# Reading a minibinder's interface with EPSP synthase

The target is bacterial EPSP synthase, an enzyme of the shikimate pathway to aromatic amino acids. The sequence used here may represent just one domain.

Target sequence: MIRPQKLHNIEIPEELIPNIIDEIPILSILAARSEGTLVLRHASELRFKESDRIKAIVQNLRQIGVEVEEFEDGFQVCGPQSFKGGKITTFGDHRIAMSFAIADLLSDEPIEPDDPDCAAVSFPDFYHILKSVVQA

The site is mostly helical, with nonpolar patches among charged residues and loops. Against it lies a helical minibinder of 94 residues.

Starting binder: GPEEQIEGLIEILLEAIKILKENREKLKKKGFTDEELSDDNIIFLAGLAFAAFMKKNPNPDWSDPKIAELLYARVEDAGGFKDLIKEAIEIKNQ

Predicted complex (target, then binder):
Amino acid sequence: MIRPQKLHNIEIPEELIPNIIDEIPILSILAARSEGTLVLRHASELRFKESDRIKAIVQNLRQIGVEVEEFEDGFQVCGPQSFKGGKITTFGDHRIAMSFAIADLLSDEPIEPDDPDCAAVSFPDFYHILKSVVQA
Amino acid sequence: GPEEQIEGLIEILLEAIKILKENREKLKKKGFTDEELSDDNIIFLAGLAFAAFMKKNPNPDWSDPKIAELLYARVEDAGGFKDLIKEAIEIKNQ
């Protein structure tokens, strides 16, 4: 029996989740810009990282104009969608900060984090470099 | 189809990260620092390479297995975070 109207939805296999758990924030950005639907389930552990990363991803994607559905244990996003810019909340989470800094590079209007220094944990001076390149 | 695109995206991301990790010594010779090549920063280097690729290829075919090697080559040619960031925003500045 086939699932009606959802043949292009791909749920990430549960056994793969431990291997990609740290890549999920960046993967959400890339998937939102790509054809297809990323379906994430069985990832409740994301809520207990530096922040509730499921909440952070869903809230921030919506803030920049991306339609996304939240689940207790994941989310799904169907691309391609445009990033319209806006203010996002890092929640003190360096992977959220860096993922949405990369989203900013793909965004029609600026994406502005509430704490730009949060990204410096992984990418020292990222926003300094970005500002120097944009001004040039 | 769309199912192949998302599966391909995941596979390319993981393969690009693997290639970057395997080539740390070559990347250091090109100018990357030890900090820039940490496990965490490798993930974000891959993300930057994807962003640059997508600016030049707005509708990418993620089922193409050669893309991971193309992403690696772009990182190697850039030789640093600043140069890769510049490449990712080239449309806005050119």

Structures and binding effects alike are computed, not measured, and may be mistaken. Each round is compared with the baseline, the best design so far.

## Helix 1 and its companions

Round 1. Binder L9 rests on target L27, L30 and A31, and binder F81 on target F123. If the binder carried L9F+F81M, would predicted binding get stronger?

Result: No, it is predicted to weaken instead. F9 keeps the same partners, but M81 only grazes target P124, and binder W62 loses its hydrogen bond to target S34. Crowding by the new ring or loss of the old one could be responsible.

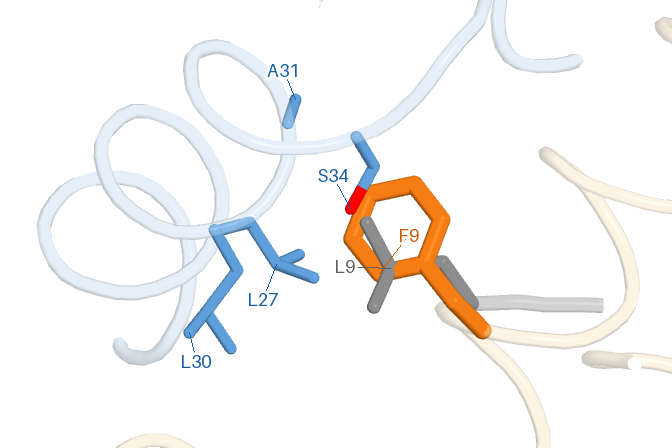
L9F, with the old side chain gray, the new one orange, and target L27, L30, A31 and S34 blue. In every panel, a dashed line is a polar contact in that particular model; the text counts only contacts that most of the models share.

Round 2. Binder L14 touches target I20, and binder I17 touches target E23. Is the L14I+I17Y variant a stronger binder in the model?

Result: No, it is predicted to be far weaker. No reliable bound arrangement emerges. Altered branching or tyrosine's bulk may spoil the fit, but the two cannot be separated.

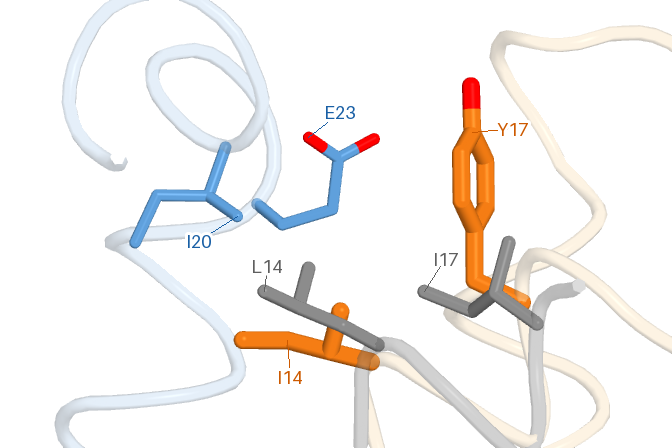
L14I+I17Y beside target I20 and E23.

Round 3. Binder E3 lies against target I10, while binder N93 has no steady partner. Does E3I+N93H compromise predicted binding?

Result: No, it roughly matches the baseline, which stays. The new isoleucine merely brushes target L7 through I10, and H93 finds no lasting contact, suggesting that both positions contribute little.

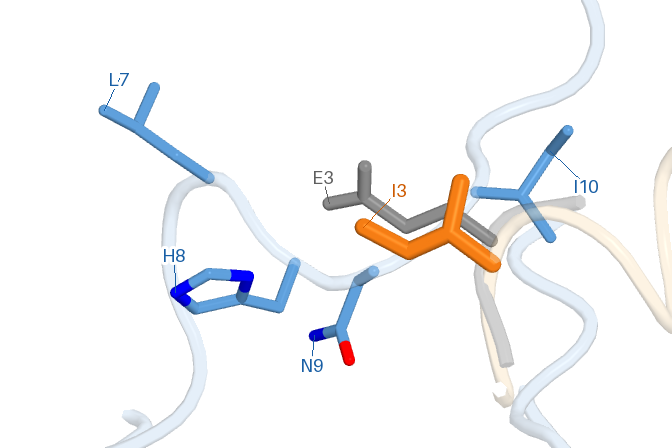
E3I near target L7, H8, N9 and I10.

Round 4. Binder L9 covers target L27, L30 and A31. Does L9T improve modelled binding?

Result: No, it is predicted to bind far worse. The binder shifts, with T9 touching target L7 and L30 and hydrogen bonding to target S34 and the H8 backbone. These bonds apparently cannot replace leucine's nonpolar reach.

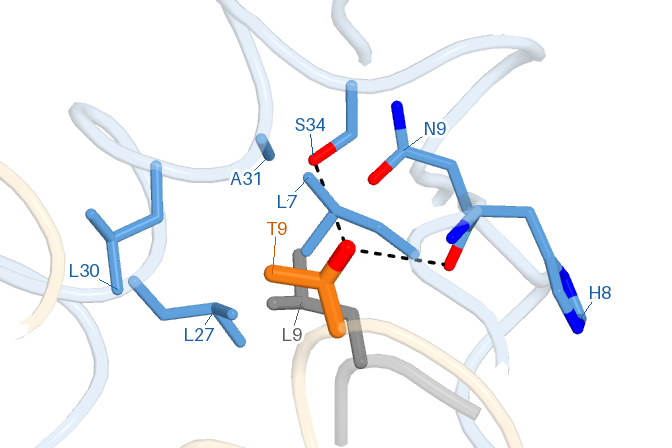
L9T among target L7, H8, L27, L30, A31 and S34.

Round 5. Binder I10 nestles against target I12 and L27, and binder M54 against target R33. Should I10D+M54V go forward into affinity maturation?

Result: No; it is predicted to undermine binding severely. The binder cannot be placed with confidence. Aspartate's charge on a nonpolar patch is a plausible cause, though M54V may contribute.

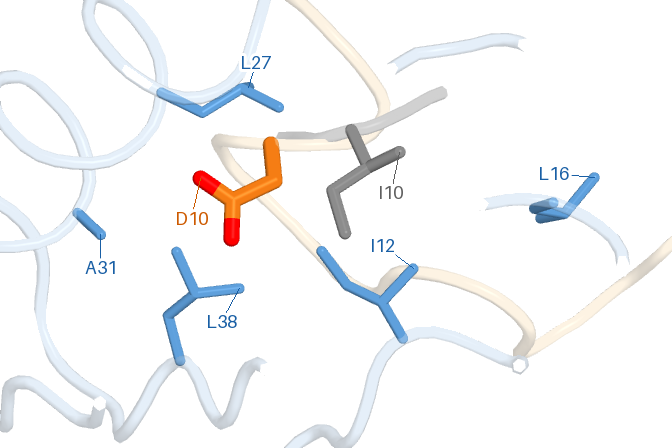
I10D with target I12, L16, L27, A31 and L38.

## Helix 2 and the polar rim

Round 6. Binder D40 forms a salt bridge with target R95, and binder I43 leans on target E23. How does D40G+I43A rate as a modification to predicted binding?

Result: Harmful, most likely. In a shifted pose, G40 hydrogen bonds to target R95 through its backbone, and A43 still meets target E23. Losing the charge pair, trimming the packing or loosening the helix could each matter.

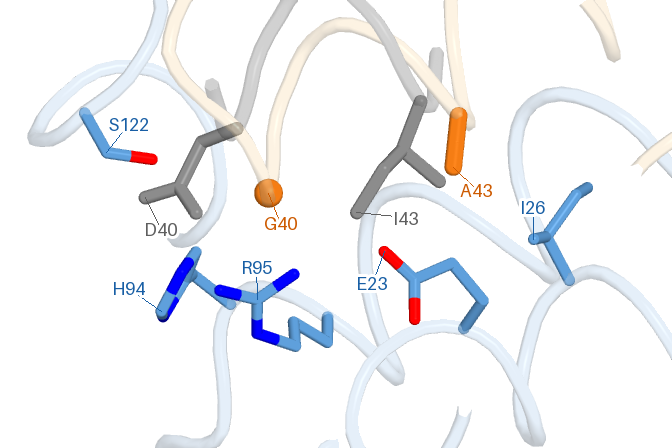
D40G+I43A near target E23, I26, H94 and R95.

Round 7. Binder N41 hydrogen bonds to the backbone of target S122, while binder K92 skims target D104 and S107. With N41G+K92Y, would predicted binding get stronger?

Result: No, it is expected to stay about the same, so the baseline stands. The binder shifts, G41 has no steady contact, and Y92 settles on target L105. Gain and loss may cancel.

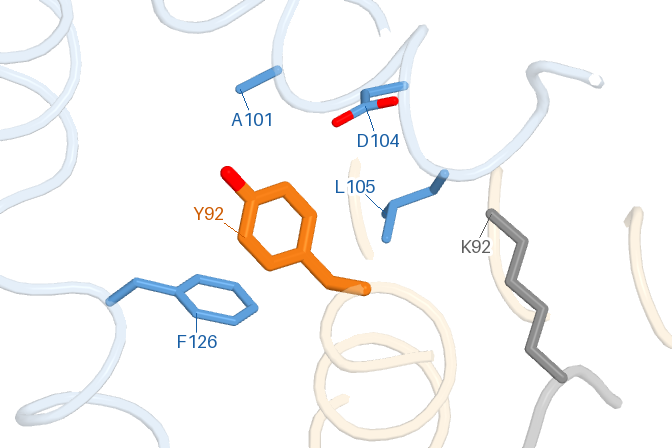
K92Y near target D104, L105 and F126, with the old binder overlaid on the new pose.

## Position 9 and helix 4

Round 8. Binder L9 sits on target L27, L30 and A31. Is the L9D variant predicted to be a stronger binder?

Result: No, it is modelled as much weaker. No convincing complex forms, probably because burying a carboxylate strips away its water without supplying a compensating partner.

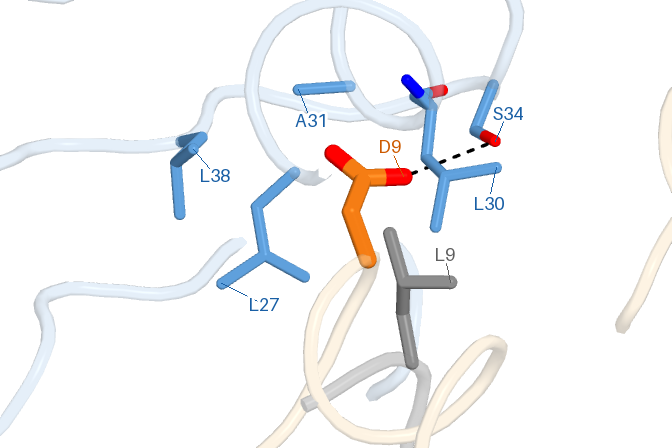
L9D with target L27, L30, A31, S34 and L38.

Round 9. Does L9M, replacing that same leucine on target L27, L30 and A31, compromise predicted binding?

Result: No, it about matches the baseline, and leucine stays. M9 keeps target L30 and A31 but gives up L27. A flexible nonpolar chain of similar size seems an adequate substitute.

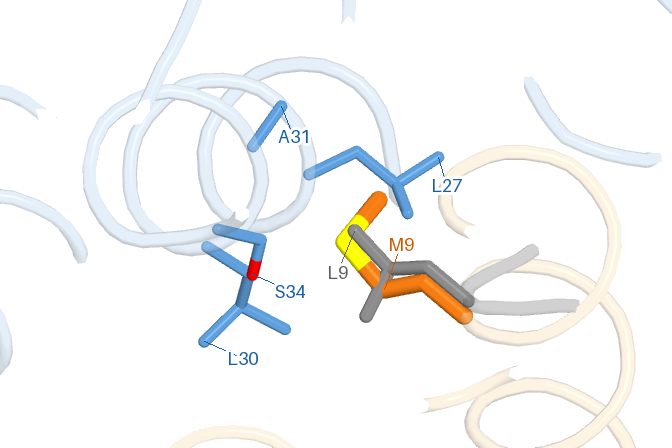
L9M beside target L27, L30, A31 and S34.

Round 10. Binder A88, in helix 4, only just reaches target L105. Does A88P improve predicted binding?

Result: Yes, predicted binding goes up, and A88P enters the baseline. P88 has no steady target contact, but binder A51 gains target L105, and binder F81 gains target I129 and V133, while some other contacts lapse. Proline often distorts helices, so an indirect adjustment is possible; its own contacts do not explain the gain.

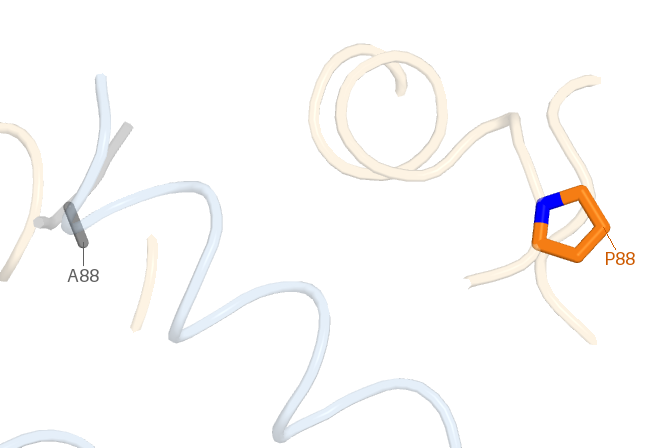
A88P, with the old binder overlaid on the new pose and no target residue close enough to draw.

## The binder's loop and the helical faces

Round 11. Binder E36 touches target F123 near the like-charged D125, binder D39 grazes target R95, and binder I43 rests on target E23 and I26. Should E36F+D39Y+I43D go forward?

Result: No; it is expected to undermine binding badly. There is no dependable pose to inspect. Repulsion between D43 and target E23 is plausible, but either new ring could also interfere.

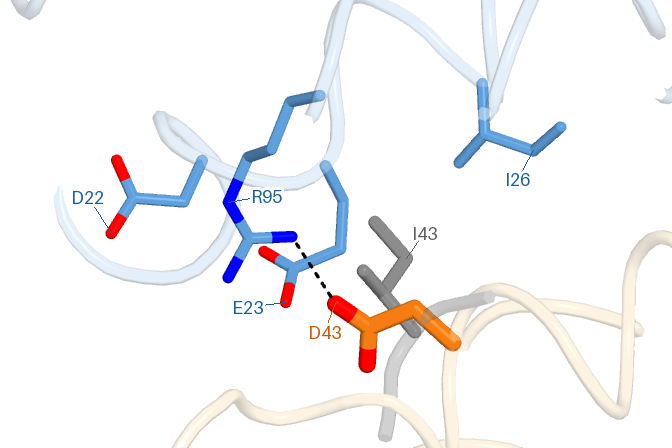
I43D near target D22, E23, I26 and R95.

Round 12. Binder L9 contacts target L27, L30 and A31, and binder I85 contacts target D125, H128 and I129. How does L9F+I85K rate for predicted binding?

Result: Very harmful, most likely. The binder moves, F9 trades target L27 for S34, and K85 has no steady partner. Both mutations may disturb packing.

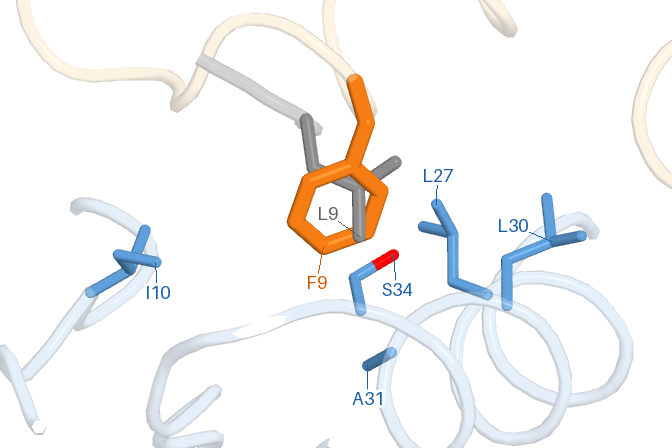
L9F among target I10, L27, L30, A31 and S34.

Round 13. Binder L9 again starts on target L27, L30 and A31. If the binder carried L9F alone, would predicted binding get stronger?

Result: No, it is predicted to weaken sharply. The pose shifts, leaving F9 on target A31 and S34, away from both leucines. This mutation therefore suffices to harm this baseline. Given the threonine, aspartate and methionine outcomes, the site seems to need leucine's size and nonpolar character, without a rigid ring.

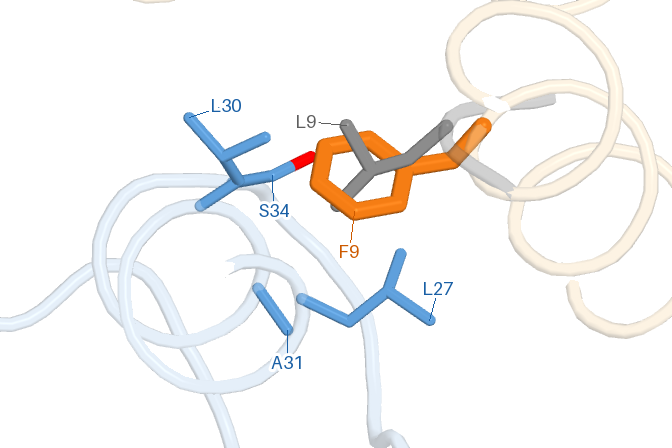
L9F beside target L27, L30, A31 and S34.

Round 14. Binder E35 touches target S122, and binder F50 lies on target L30. Is the E35R+F50M variant a stronger binder in the model?

Result: Yes, it is predicted to be stronger, and both mutations join the baseline. R35 lightly brushes target V121 and S122, while M50 keeps target L30. Reversing a charge in the acidic loop might help, but the contacts offer no clear explanation, and neither mutation is tested alone.

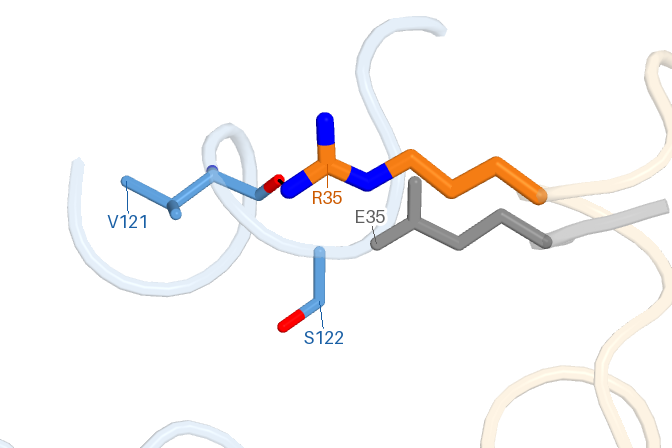
E35R beside target V121 and S122.

## The start of helix 1 and the central face

Round 15. Binder Q5 meets target E35, binder E36 meets target F123 near D125, and binder L48 meets target I102. Does Q5D+E36L+L48F compromise predicted binding?

Result: Yes, greatly. D5 sits close to the negative charge of target E35, L36 touches target I129, and F48 reaches target I102, F126 and L130. Repulsion or crowding may outweigh the added nonpolar contact.

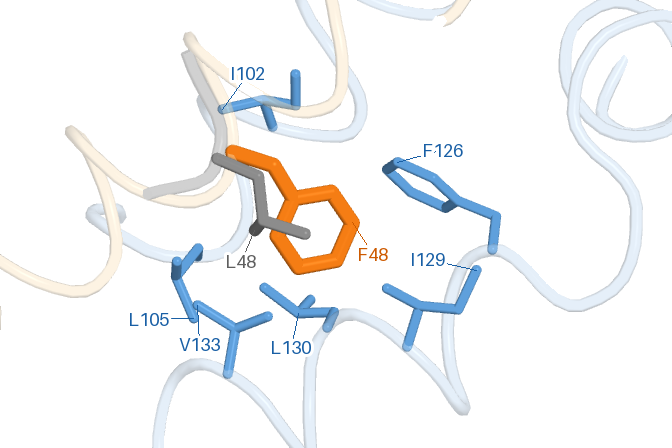
L48F among target I102, L105, F126, I129 and L130.

Round 16. Binder Q5 touches target E35, binder M50 touches target L30, and binder P88 has no steady partner. Does Q5N+M50I+P88G improve modelled binding?

Result: Yes, predicted binding rises, and all three enter the baseline. N5 hydrogen bonds to the backbone of target E35, I50 retains target L30, and G88 skims target L105. The new bond may help, though its share is unknown. Proline at 88 is evidently dispensable in this combination.

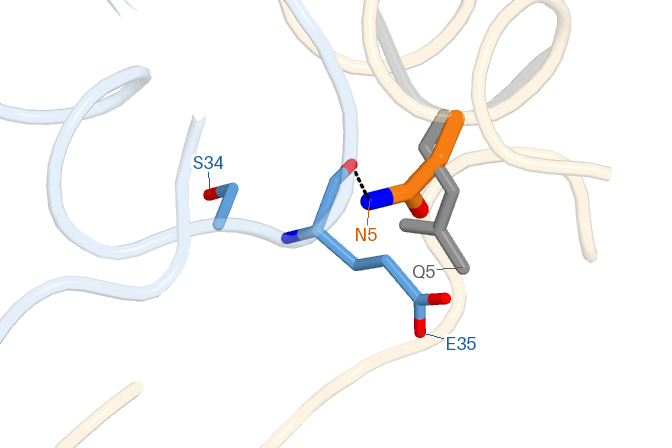
Q5N beside target S34 and E35.

Round 17. Binder E3 rests against target I10. Should E3R go forward into affinity maturation?

Result: Optional; predicted binding seems unaffected, and the baseline keeps E3. The arginine also rests on target I10, suggesting that charge matters little here.

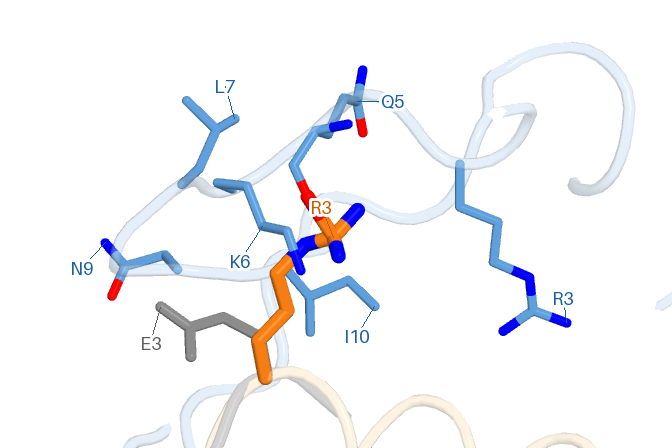
E3R near target K6, L7, N9 and I10.

Round 18. Binder L13 contacts target E23 and L27, while binder F44 sits among target I26, R95, M98, S99 and I102. How does L13I+F44Y rate for predicted binding?

Result: Neutral, most likely, so the baseline stays. I13 touches target I26 and L27, and Y44 keeps target R95, M98 and I102. These conservative replacements probably preserve enough packing.

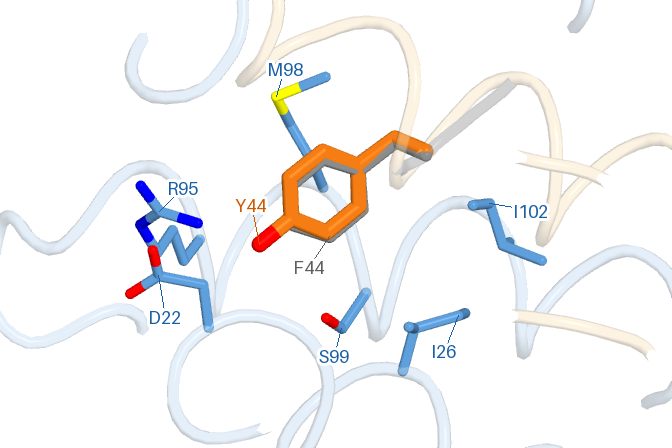
F44Y among target I26, R95, M98, S99 and I102.

## The whole interface

The best design comes from round 16 and is predicted to bind far better than the start. Its net mutations are Q5N+E35R+F50I+A88G.

Final binder: GPEENIEGLIEILLEAIKILKENREKLKKKGFTDRELSDDNIIFLAGLAIAAFMKKNPNPDWSDPKIAELLYARVEDAGGFKDLIKEGIEIKNQ

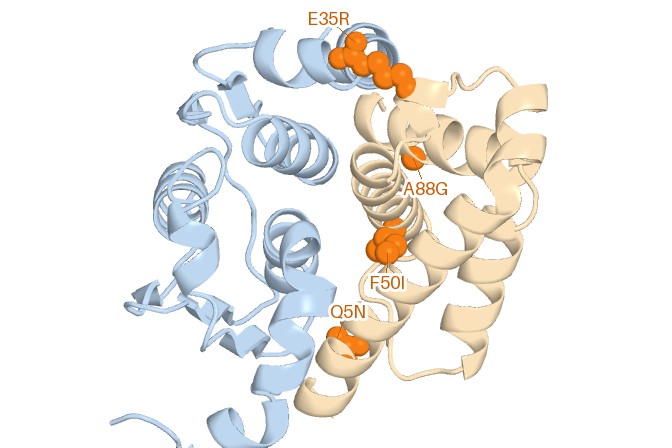
The final complex, with the target pale blue, the binder pale orange, and side chains that differ from the start as orange spheres.

The predictions favor an aliphatic face on binder helix 1, where I6, L9, I10, L13 and L14 cover the target surface around I20, L27, L30 and A31. Position 9 gives the clearest lesson: leucine or methionine suits it, whereas threonine, aspartate and phenylalanine do not.

On helix 2, the favored designs place an aromatic residue at 44 against target M98 and I102, and nonpolar side chains at 43, 48 and 50. On helix 4, binder I89 covers target L130, V133 and V134, though it is never varied.

Polar contacts surround this packing. Binder D40 pairs with target R95, and binder N5, R35 and N41 hydrogen bond to the target backbone at E35, V121 and S122, respectively, although their individual value is untested. Binder position 3 accepts either charge.

The predictions argue against shrinking or overfilling the packed positions. Drawing partly on combined mutations, they also favor keeping new acidic side chains away from the target's nonpolar patch and from its E23 and E35.